Tuning a minibinder against a DprA winged helix protein

The target is the DprA winged helix domain-containing protein from Burkholderiales, possibly a single domain of it.

Target sequence: MDAQSPSREVAAAAEVIRQHLLQHPQASDTAEGIQRWWVLPQLGEVSLQVVEAALALLETEGVIQRLQQAWAPTAYLAARPQGEGRRPTDH

Starting binder sequence: SPPAPRTFRIEIKSKKYGILNITLPVEELSEANARESARAMREEYGSSEEDVERVLASFRAALQ

Co-folded model of the target and the binder:
Amino acid sequence: MDAQSPSREVAAAAEVIRQHLLQHPQASDTAEGIQRWWVLPQLGEVSLQVVEAALALLETEGVIQRLQQAWAPTAYLAARPQGEGRRPTDH
Amino acid sequence: SPPAPRTFRIEIKSKKYGILNITLPVEELSEANARESARAMREEYGSSEEDVERVLASFRAALQ
């Protein structure tokens, strides 16, 4: 069965990045930092191209946003705070 | 062993964005980038002056 989706490597990197942001909602880094500090510990070496493709995928899904900077490479971080903060009360 | 790309990593404490970790190629370090990072920290990120001074000291050490 052939998939016309992203490679399995890209999908795996995207999942690692997604989970990292769920656990650390205020985390950020550049693509090289994400490769080294978020992805490498979980998947080993993946190319920077794979990380960038995963970030592009997550951006199209609204999971992350870019912070462009004049003095440094683009940083990536969670797209926005998760909802408005109030959780429903049970009883 | 293969040579690794030379990078410099800066951790910026930011009220607006949380902890910003920025990884740069060493070749892109400059005094102009240090000044611009300090400006951005003060004017855009909501960082304390202590954090600005720490980041500038890190740039200075790396530029020596």
């Amino acid at each position: 069965m052939d998939a016309q989706s992203p490679s399995r490597e890209v999908a795996a990197a995207a999942e690692v990045i997604r989970q990292h942001l769920l656990q650390h909602p205020q985390a950020s880094d550049t693509a090289e930092g994400i490769q080294r500090w978020w992805v490498l510990p979980q998947l080993g070496e993946v190319s920077l191209q794979v990380v960038e493709a995963a970030l592009a995928l997550l951006e199209t899904e609204g999971v992350i946003q870019r912070l462009q900077q004049a003095w440094a490479p683009t940083a990536y971080l969670a797209a926005r705070p998760q909802g408005e903060g109030r959780r429903p009360t049970d009883h | 062993s293969p040579p690794a790309p030379r990078t410099f990593r800066i951790e910026i404490k930011s009220k607006k964005y949380g902890i910003l970790n920025i990884t740069l190629p060493v070749e892109e370090l400059s005094e102009a980038n240090a000044r611009e990072s300090a400006r951005a920290m003060r004017e855009e990120y909501g960082s304390s002056e202590e954090d600005v001074e720490r980041v500038l000291a890190s740039f200075r050490a790396a530029l020596q």

All structures and outcomes here are computed rather than measured, with each effect judged by comparing predicted interfaces.

Is predicted binding better after the binder substitution I12S, or not?

Prediction: Not. It's worse. Binder I12, in the first strand, rests against target W71. With serine there, the binder has no reliable placement on the target. A small polar side chain probably cannot cover the broad tryptophan ring as isoleucine does. The starting design remains the template, the best design so far, on which each step builds.

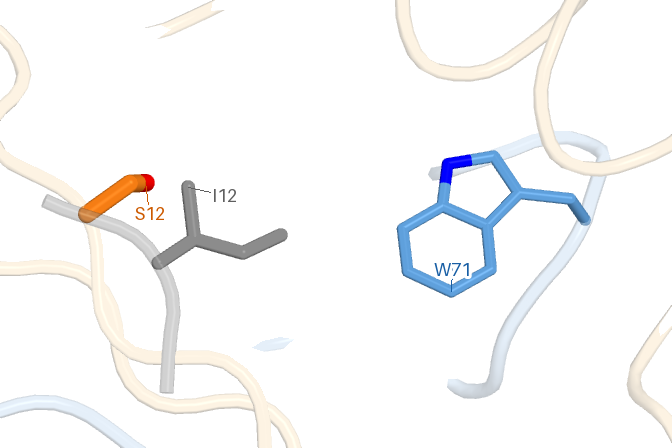
I12S beside target W71, with the old side chain in gray, the new one in orange and the target in blue. Throughout, dashed lines are the polar contacts of just the one model drawn; a bond that most other predictions lack is treated as absent in the text.

Should I expect N33I+E36V to leave binding to the target intact, or change it?

Prediction: Change it, for the worse. Binder N33 and E36 both lie against target W71 from the first helix. Their replacements are more hydrophobic, yet the modelled complex becomes uncertain. Both branch close to the backbone, which helices tend to disfavor, but this step cannot separate their effects.

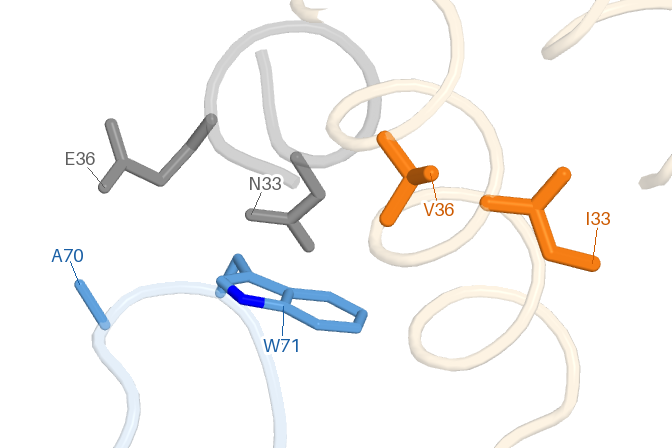
N33I+E36V near target A70 and W71, with the variant laid onto the earlier design's pose.

Does I19P+N33Y compromise predicted binding relative to the template?

Prediction: No, it roughly matches it. In the binder's second strand, P19 keeps the backbone hydrogen bond that I19 makes to target S28. Binder Y33 still touches target W71 and adds a hydrogen bond to its backbone. Binder A40 and Y45 now pack against that tryptophan while E36 lets go, and binder N21 gains a hydrogen bond to the backbone of target S28. The rearrangement brings no net gain, so the template stays.

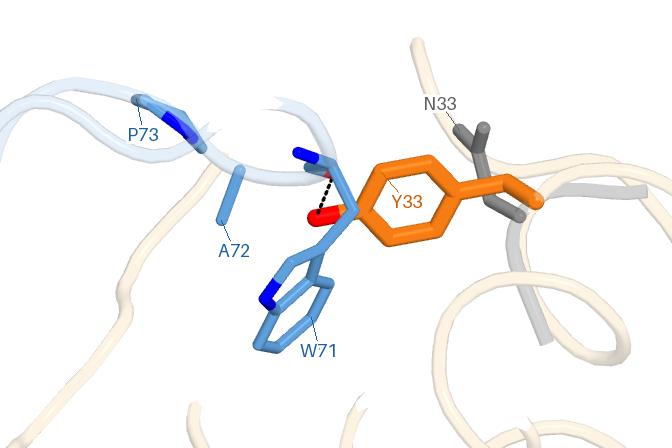
N33Y near target W71, A72 and P73, with the old binder laid onto the new pose.

Is predicted binding better after I19P alone, or not?

Prediction: Better, yes. The backbone hydrogen bond to target S28 is present before and after, so the contacts do not explain the gain. Proline restricts the backbone and may hold the strand in a shape suited to the target. The comparison also suggests that N33Y cancels this benefit in the previous step. I19P enters the template.

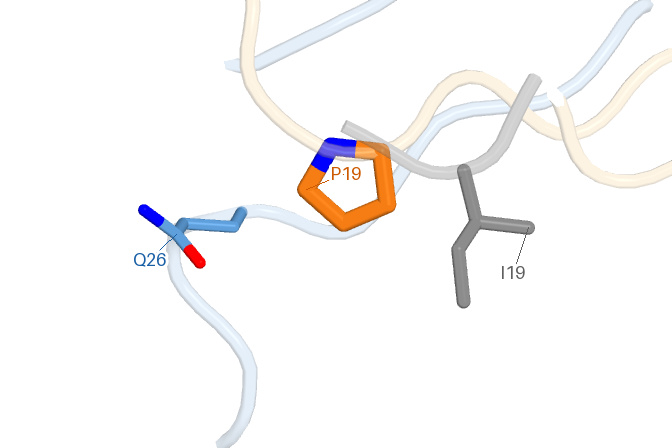
I19P beside target Q26.

Should I expect L24F+E28S to leave binding intact, or change it?

Prediction: Change it, much for the worse. Binder L24, in the second strand, leans on target P73, which binder E28 just grazes from a loop. After the change, no dependable bound arrangement emerges. Phenylalanine may crowd the site, or serine may alter the loop, and either could be responsible.

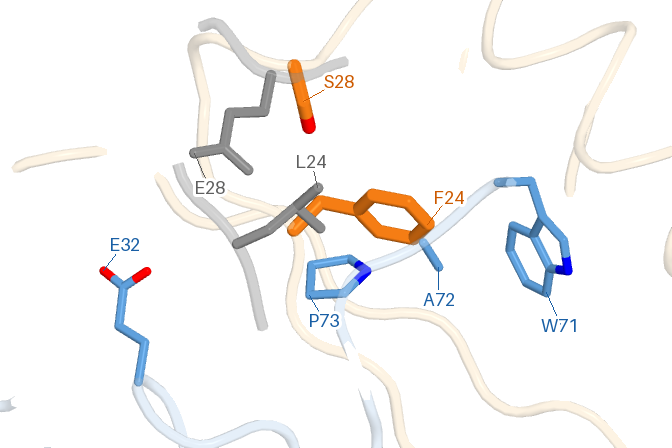
L24F+E28S among target E32, W71, A72 and P73.

Does N33E compromise predicted binding relative to the template?

Prediction: Yes, it compromises it severely. In the template, binder N33 lies against target W71 and hydrogen bonds to its backbone. With glutamate, the binder's position becomes uncertain. Glutamate cannot donate a hydrogen bond as asparagine can, and its charge may be costly so close to the tryptophan's backbone.

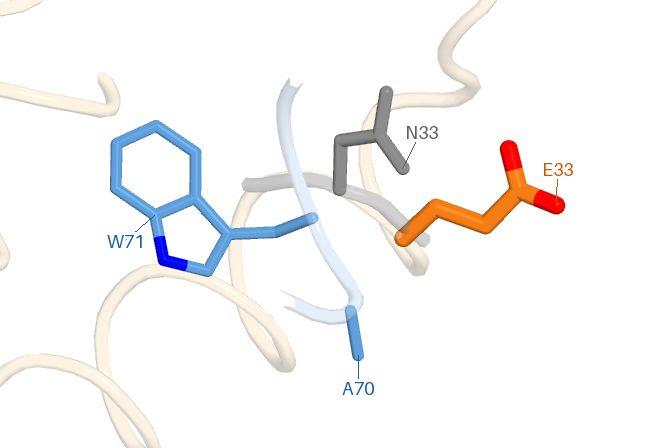
N33E near target A70 and W71, with the variant laid onto the earlier design's pose.

Is predicted binding better after E28Y, or not?

Prediction: Better, yes. Where binder E28 only brushes target P73, tyrosine lies across target W71, A72 and P73. An aromatic ring suits such a patch, since tryptophan and proline both offer nonpolar rings to stack against. Nearby, binder L24 shifts from target P73 to W71, binder P25 takes up target P73, and binder I22 leaves target T30. E28Y joins I19P in the template.

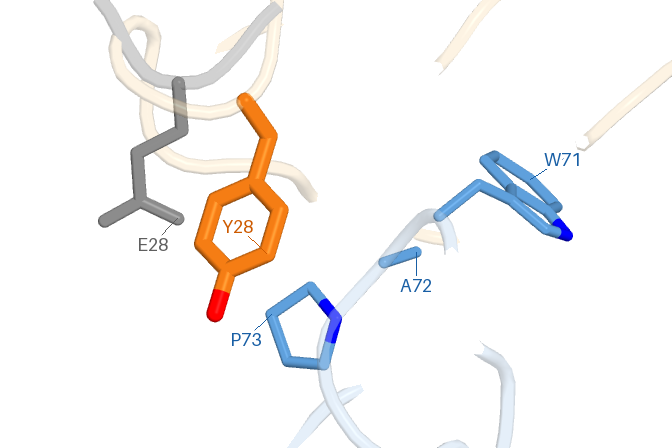
E28Y beside target W71, A72 and P73.

Should I expect E36D to leave binding intact, or change it?

Prediction: Change it, for the worse. Binder E36 reaches target A70 and W71, whereas aspartate touches only the tryptophan. The hydrogen bond from binder Y45 to target W71 also disappears. Because the charge is unchanged, the likely cause is aspartate's shorter reach or its poorer fit in a helix.

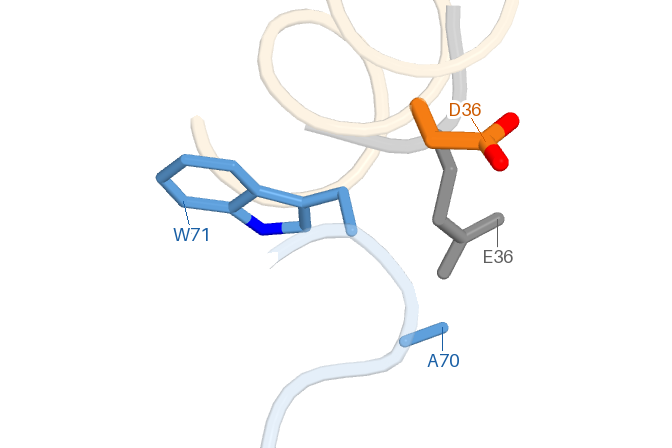
E36D beside target A70 and W71.

Does S37M+V55G compromise predicted binding relative to the template?

Prediction: No, it's an improvement. Binder position 37, in the first helix, touches target W71 as either serine or methionine. Binder position 55, in the second helix, has no consistent contact with the target in either form. Methionine's flexible, sulfur-containing chain plausibly fits the ring more snugly, though an indirect effect of the glycine cannot be excluded. Both substitutions enter the template.

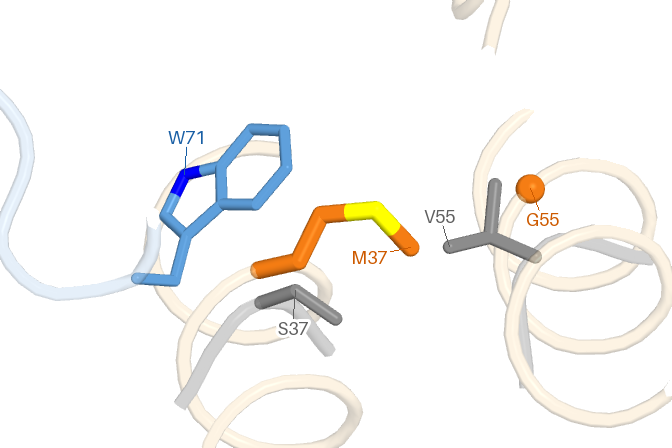
S37M+V55G shown with target W71.

Is predicted binding better after L20V, or not?

Prediction: Not. It's worse. Binder L20 extends from the second strand to meet target L67. Valine loses that contact and only skims target S28, although binder I22 regains target T30. Valine is nonpolar too, so its shorter reach is the probable difficulty.

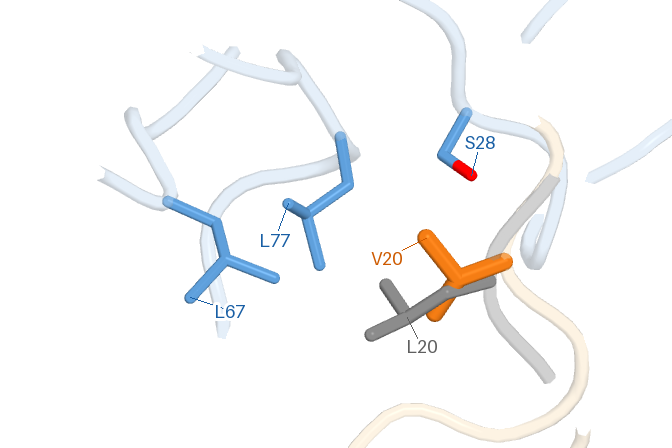
L20V among target S28, L67 and L77.

Should I expect I10V+M37V to leave binding intact, or change it?

Prediction: Change it, greatly for the worse. Binder positions 10, in the first strand, and 37 both still touch target W71, and the losses appear elsewhere. Target D29 loses its salt bridge with binder R9 and its backbone pairing with binder N21, while binder P25 comes off target P73. Smaller side chains around the tryptophan may let the binder settle differently, though neither substitution is tested alone.

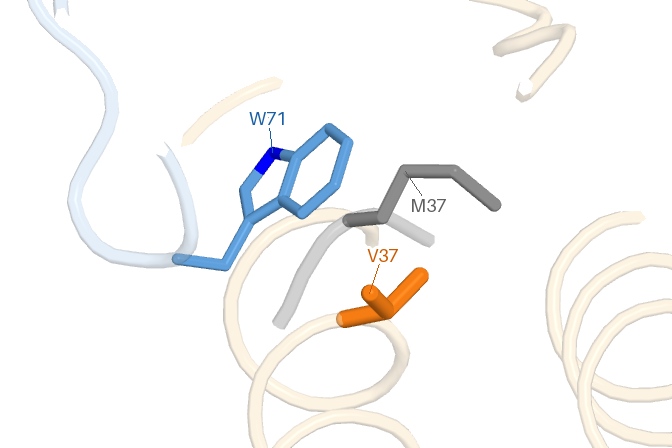
M37V beside target W71.

Does P5Q+M37W compromise predicted binding relative to the template?

Prediction: Yes, and by a wide margin. Binder P5, in a loop, hardly reaches target R36, and glutamine makes only glancing contact with target E32 and R36. The binder's new W37 still meets target W71, but that target residue loses its contact with binder I22 and its hydrogen bond with binder Y45. Binder L24 replaces P25 against target P73. The bulky ring may push its neighbors aside, although P5Q could contribute.

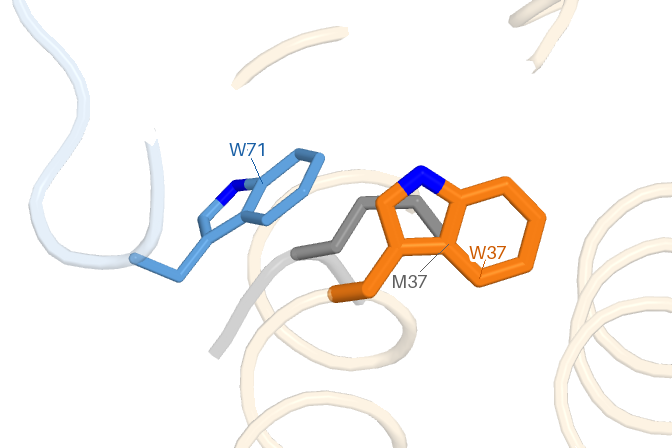
M37W beside target W71.

Is predicted binding better after Y28V, or not?

Prediction: Not. It's worse. Binder Y28 covers target W71, A72 and P73, whereas valine scarcely reaches the tryptophan and the proline. Since glutamate also does less well here, the tyrosine's advantage seems to come from its broad, flat surface, which a small hydrophobic side chain cannot supply.

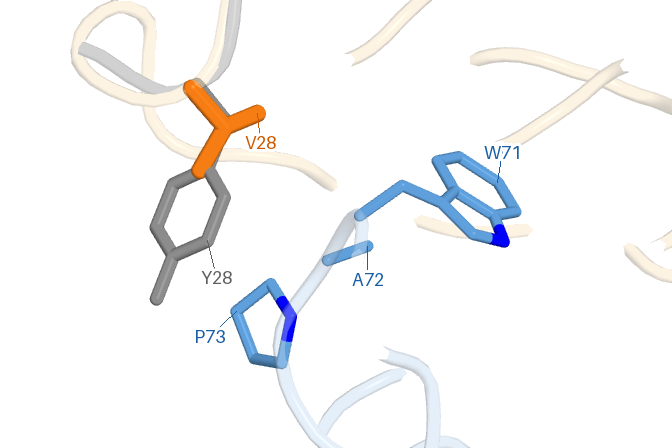
Y28V beside target W71, A72 and P73.

Should I expect E36I+M37F to leave binding intact, or change it?

Prediction: Change it, sharply for the worse. Both new side chains touch target W71, but binder position 36 loses target A70. Binder I22 and N33 part from the tryptophan as A40 moves in, and binder L24 replaces P25 at target P73. A new hydrogen bond from binder T23 to target W37 does not make up the difference. Crowding by an aromatic ring is again plausible, but its share cannot be separated from that of E36I.

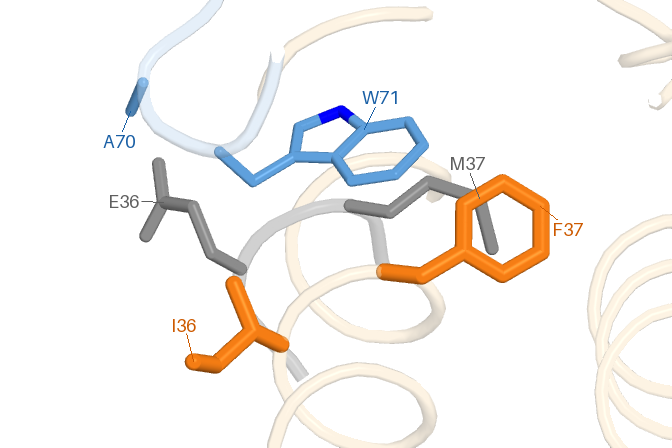
E36I+M37F beside target A70 and W71.

Does I22H compromise predicted binding relative to the template?

Prediction: No, it about matches it. Binder I22, in the second strand, sits against target W71. Histidine keeps that contact, reaches target T30 and Q69, and hydrogen bonds to the latter. Binder T23 gains a hydrogen bond to target W37, and binder L24 takes over target P73 from P25. The cost of burying a polar ring may offset the added contacts. The template keeps I22.

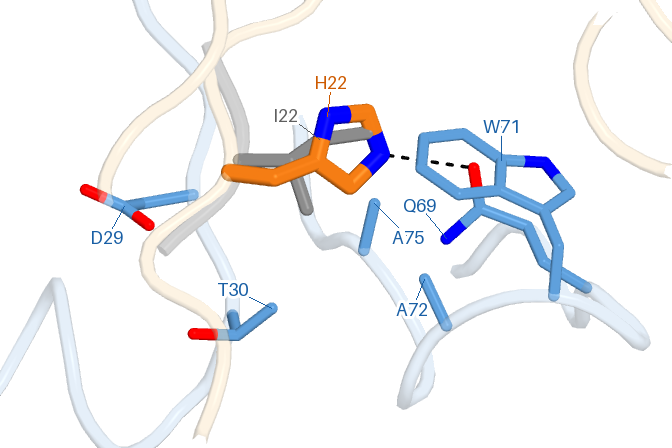
I22H among target D29, T30, Q69, W71, A72 and A75.

Is predicted binding better after Y45E, or not?

Prediction: Not. It's far worse. Binder Y45, in the first helix, rests on target L67 and hydrogen bonds to target Q69 and W71. Glutamate makes no lasting contact with the target. Binder L20 also loses target L67, and binder N21 loses its backbone pairing with target D29. The site appears to suit tyrosine's combination of a nonpolar ring and a polar tip.

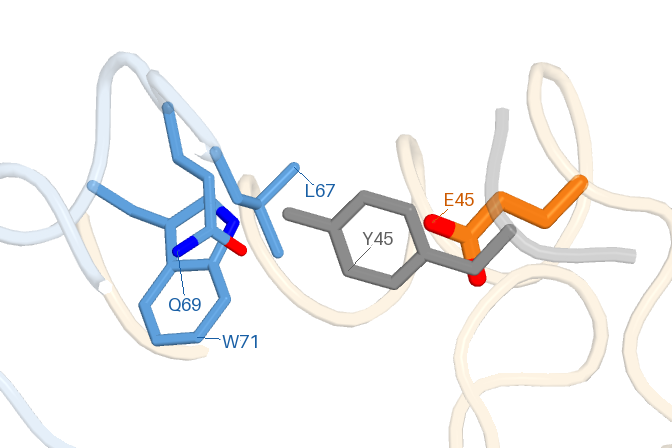
Y45E near target L67, Q69 and W71.

Should I expect T23Y to leave binding intact, or change it?

Prediction: Change it, for the worse. Binder T23, in the second strand, makes backbone hydrogen bonds to target D29 and T30, bonds to D29 through its side chain too, and fits against target G33. Tyrosine merely leans on target D29, which loses its salt bridge with binder R9 and its pairing with binder N21. Binder L20 leaves target L67, though binder Y17 picks up target Q65. The large ring probably pries the strand away.

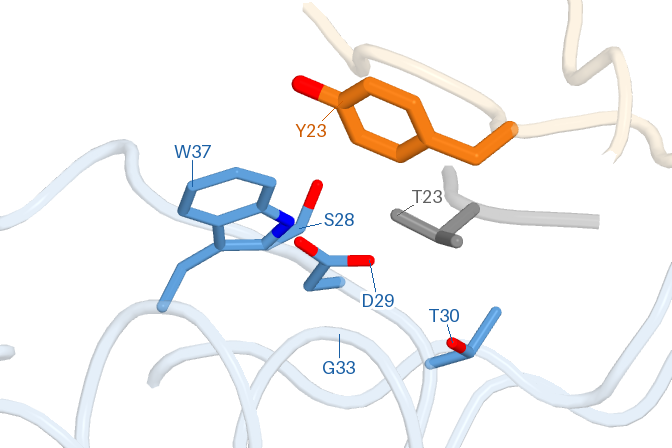
T23Y among target S28, D29, T30, G33 and W37.

The best design overall carries I19P+E28Y+S37M+V55G. It is predicted to bind far better than the starting design, and its interface is modelled with confidence.

Final binder sequence: SPPAPRTFRIEIKSKKYGPLNITLPVEYLSEANAREMARAMREEYGSSEEDVERGLASFRAALQ

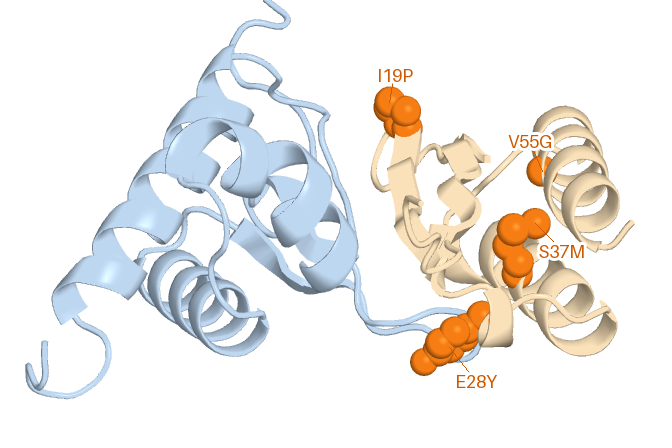
The whole final complex, with the target in pale blue, the binder in pale orange and the side chains that differ from the start as orange spheres.

The predictions favor, above all, a binder that fits closely around target W71. Binder I10, I12, I22, L24, M37 and F59 supply a nonpolar lining, with N33 and E36 alongside. Position 12 prefers isoleucine to serine, position 36 prefers glutamate to the shorter aspartate, and position 22 tolerates histidine. Methionine looks best at position 37, although it arrives together with G55 and is only ever replaced alongside another substitution.

Around this pocket, the predictions favor tyrosine at binder position 28 to cover target W71, A72 and P73, and tyrosine at binder position 45 to link target L67, Q69 and W71. Along the binder's second strand, they favor proline at 19, leucine at 20 to reach target L67, and a compact threonine at 23. The backbone of binder N21 and T23 should stay bonded to the target loop from S28 to T30, with binder R9 pairing its charge with target D29.

They disfavor glutamate at binder positions 33 and 45, valine at 20 and 28, and a bulky ring at 23. Less certainly, since the evidence comes from paired substitutions, they also disfavor aromatic rings at binder positions 24 and 37, and side chains that branch near the backbone where the first helix faces target W71.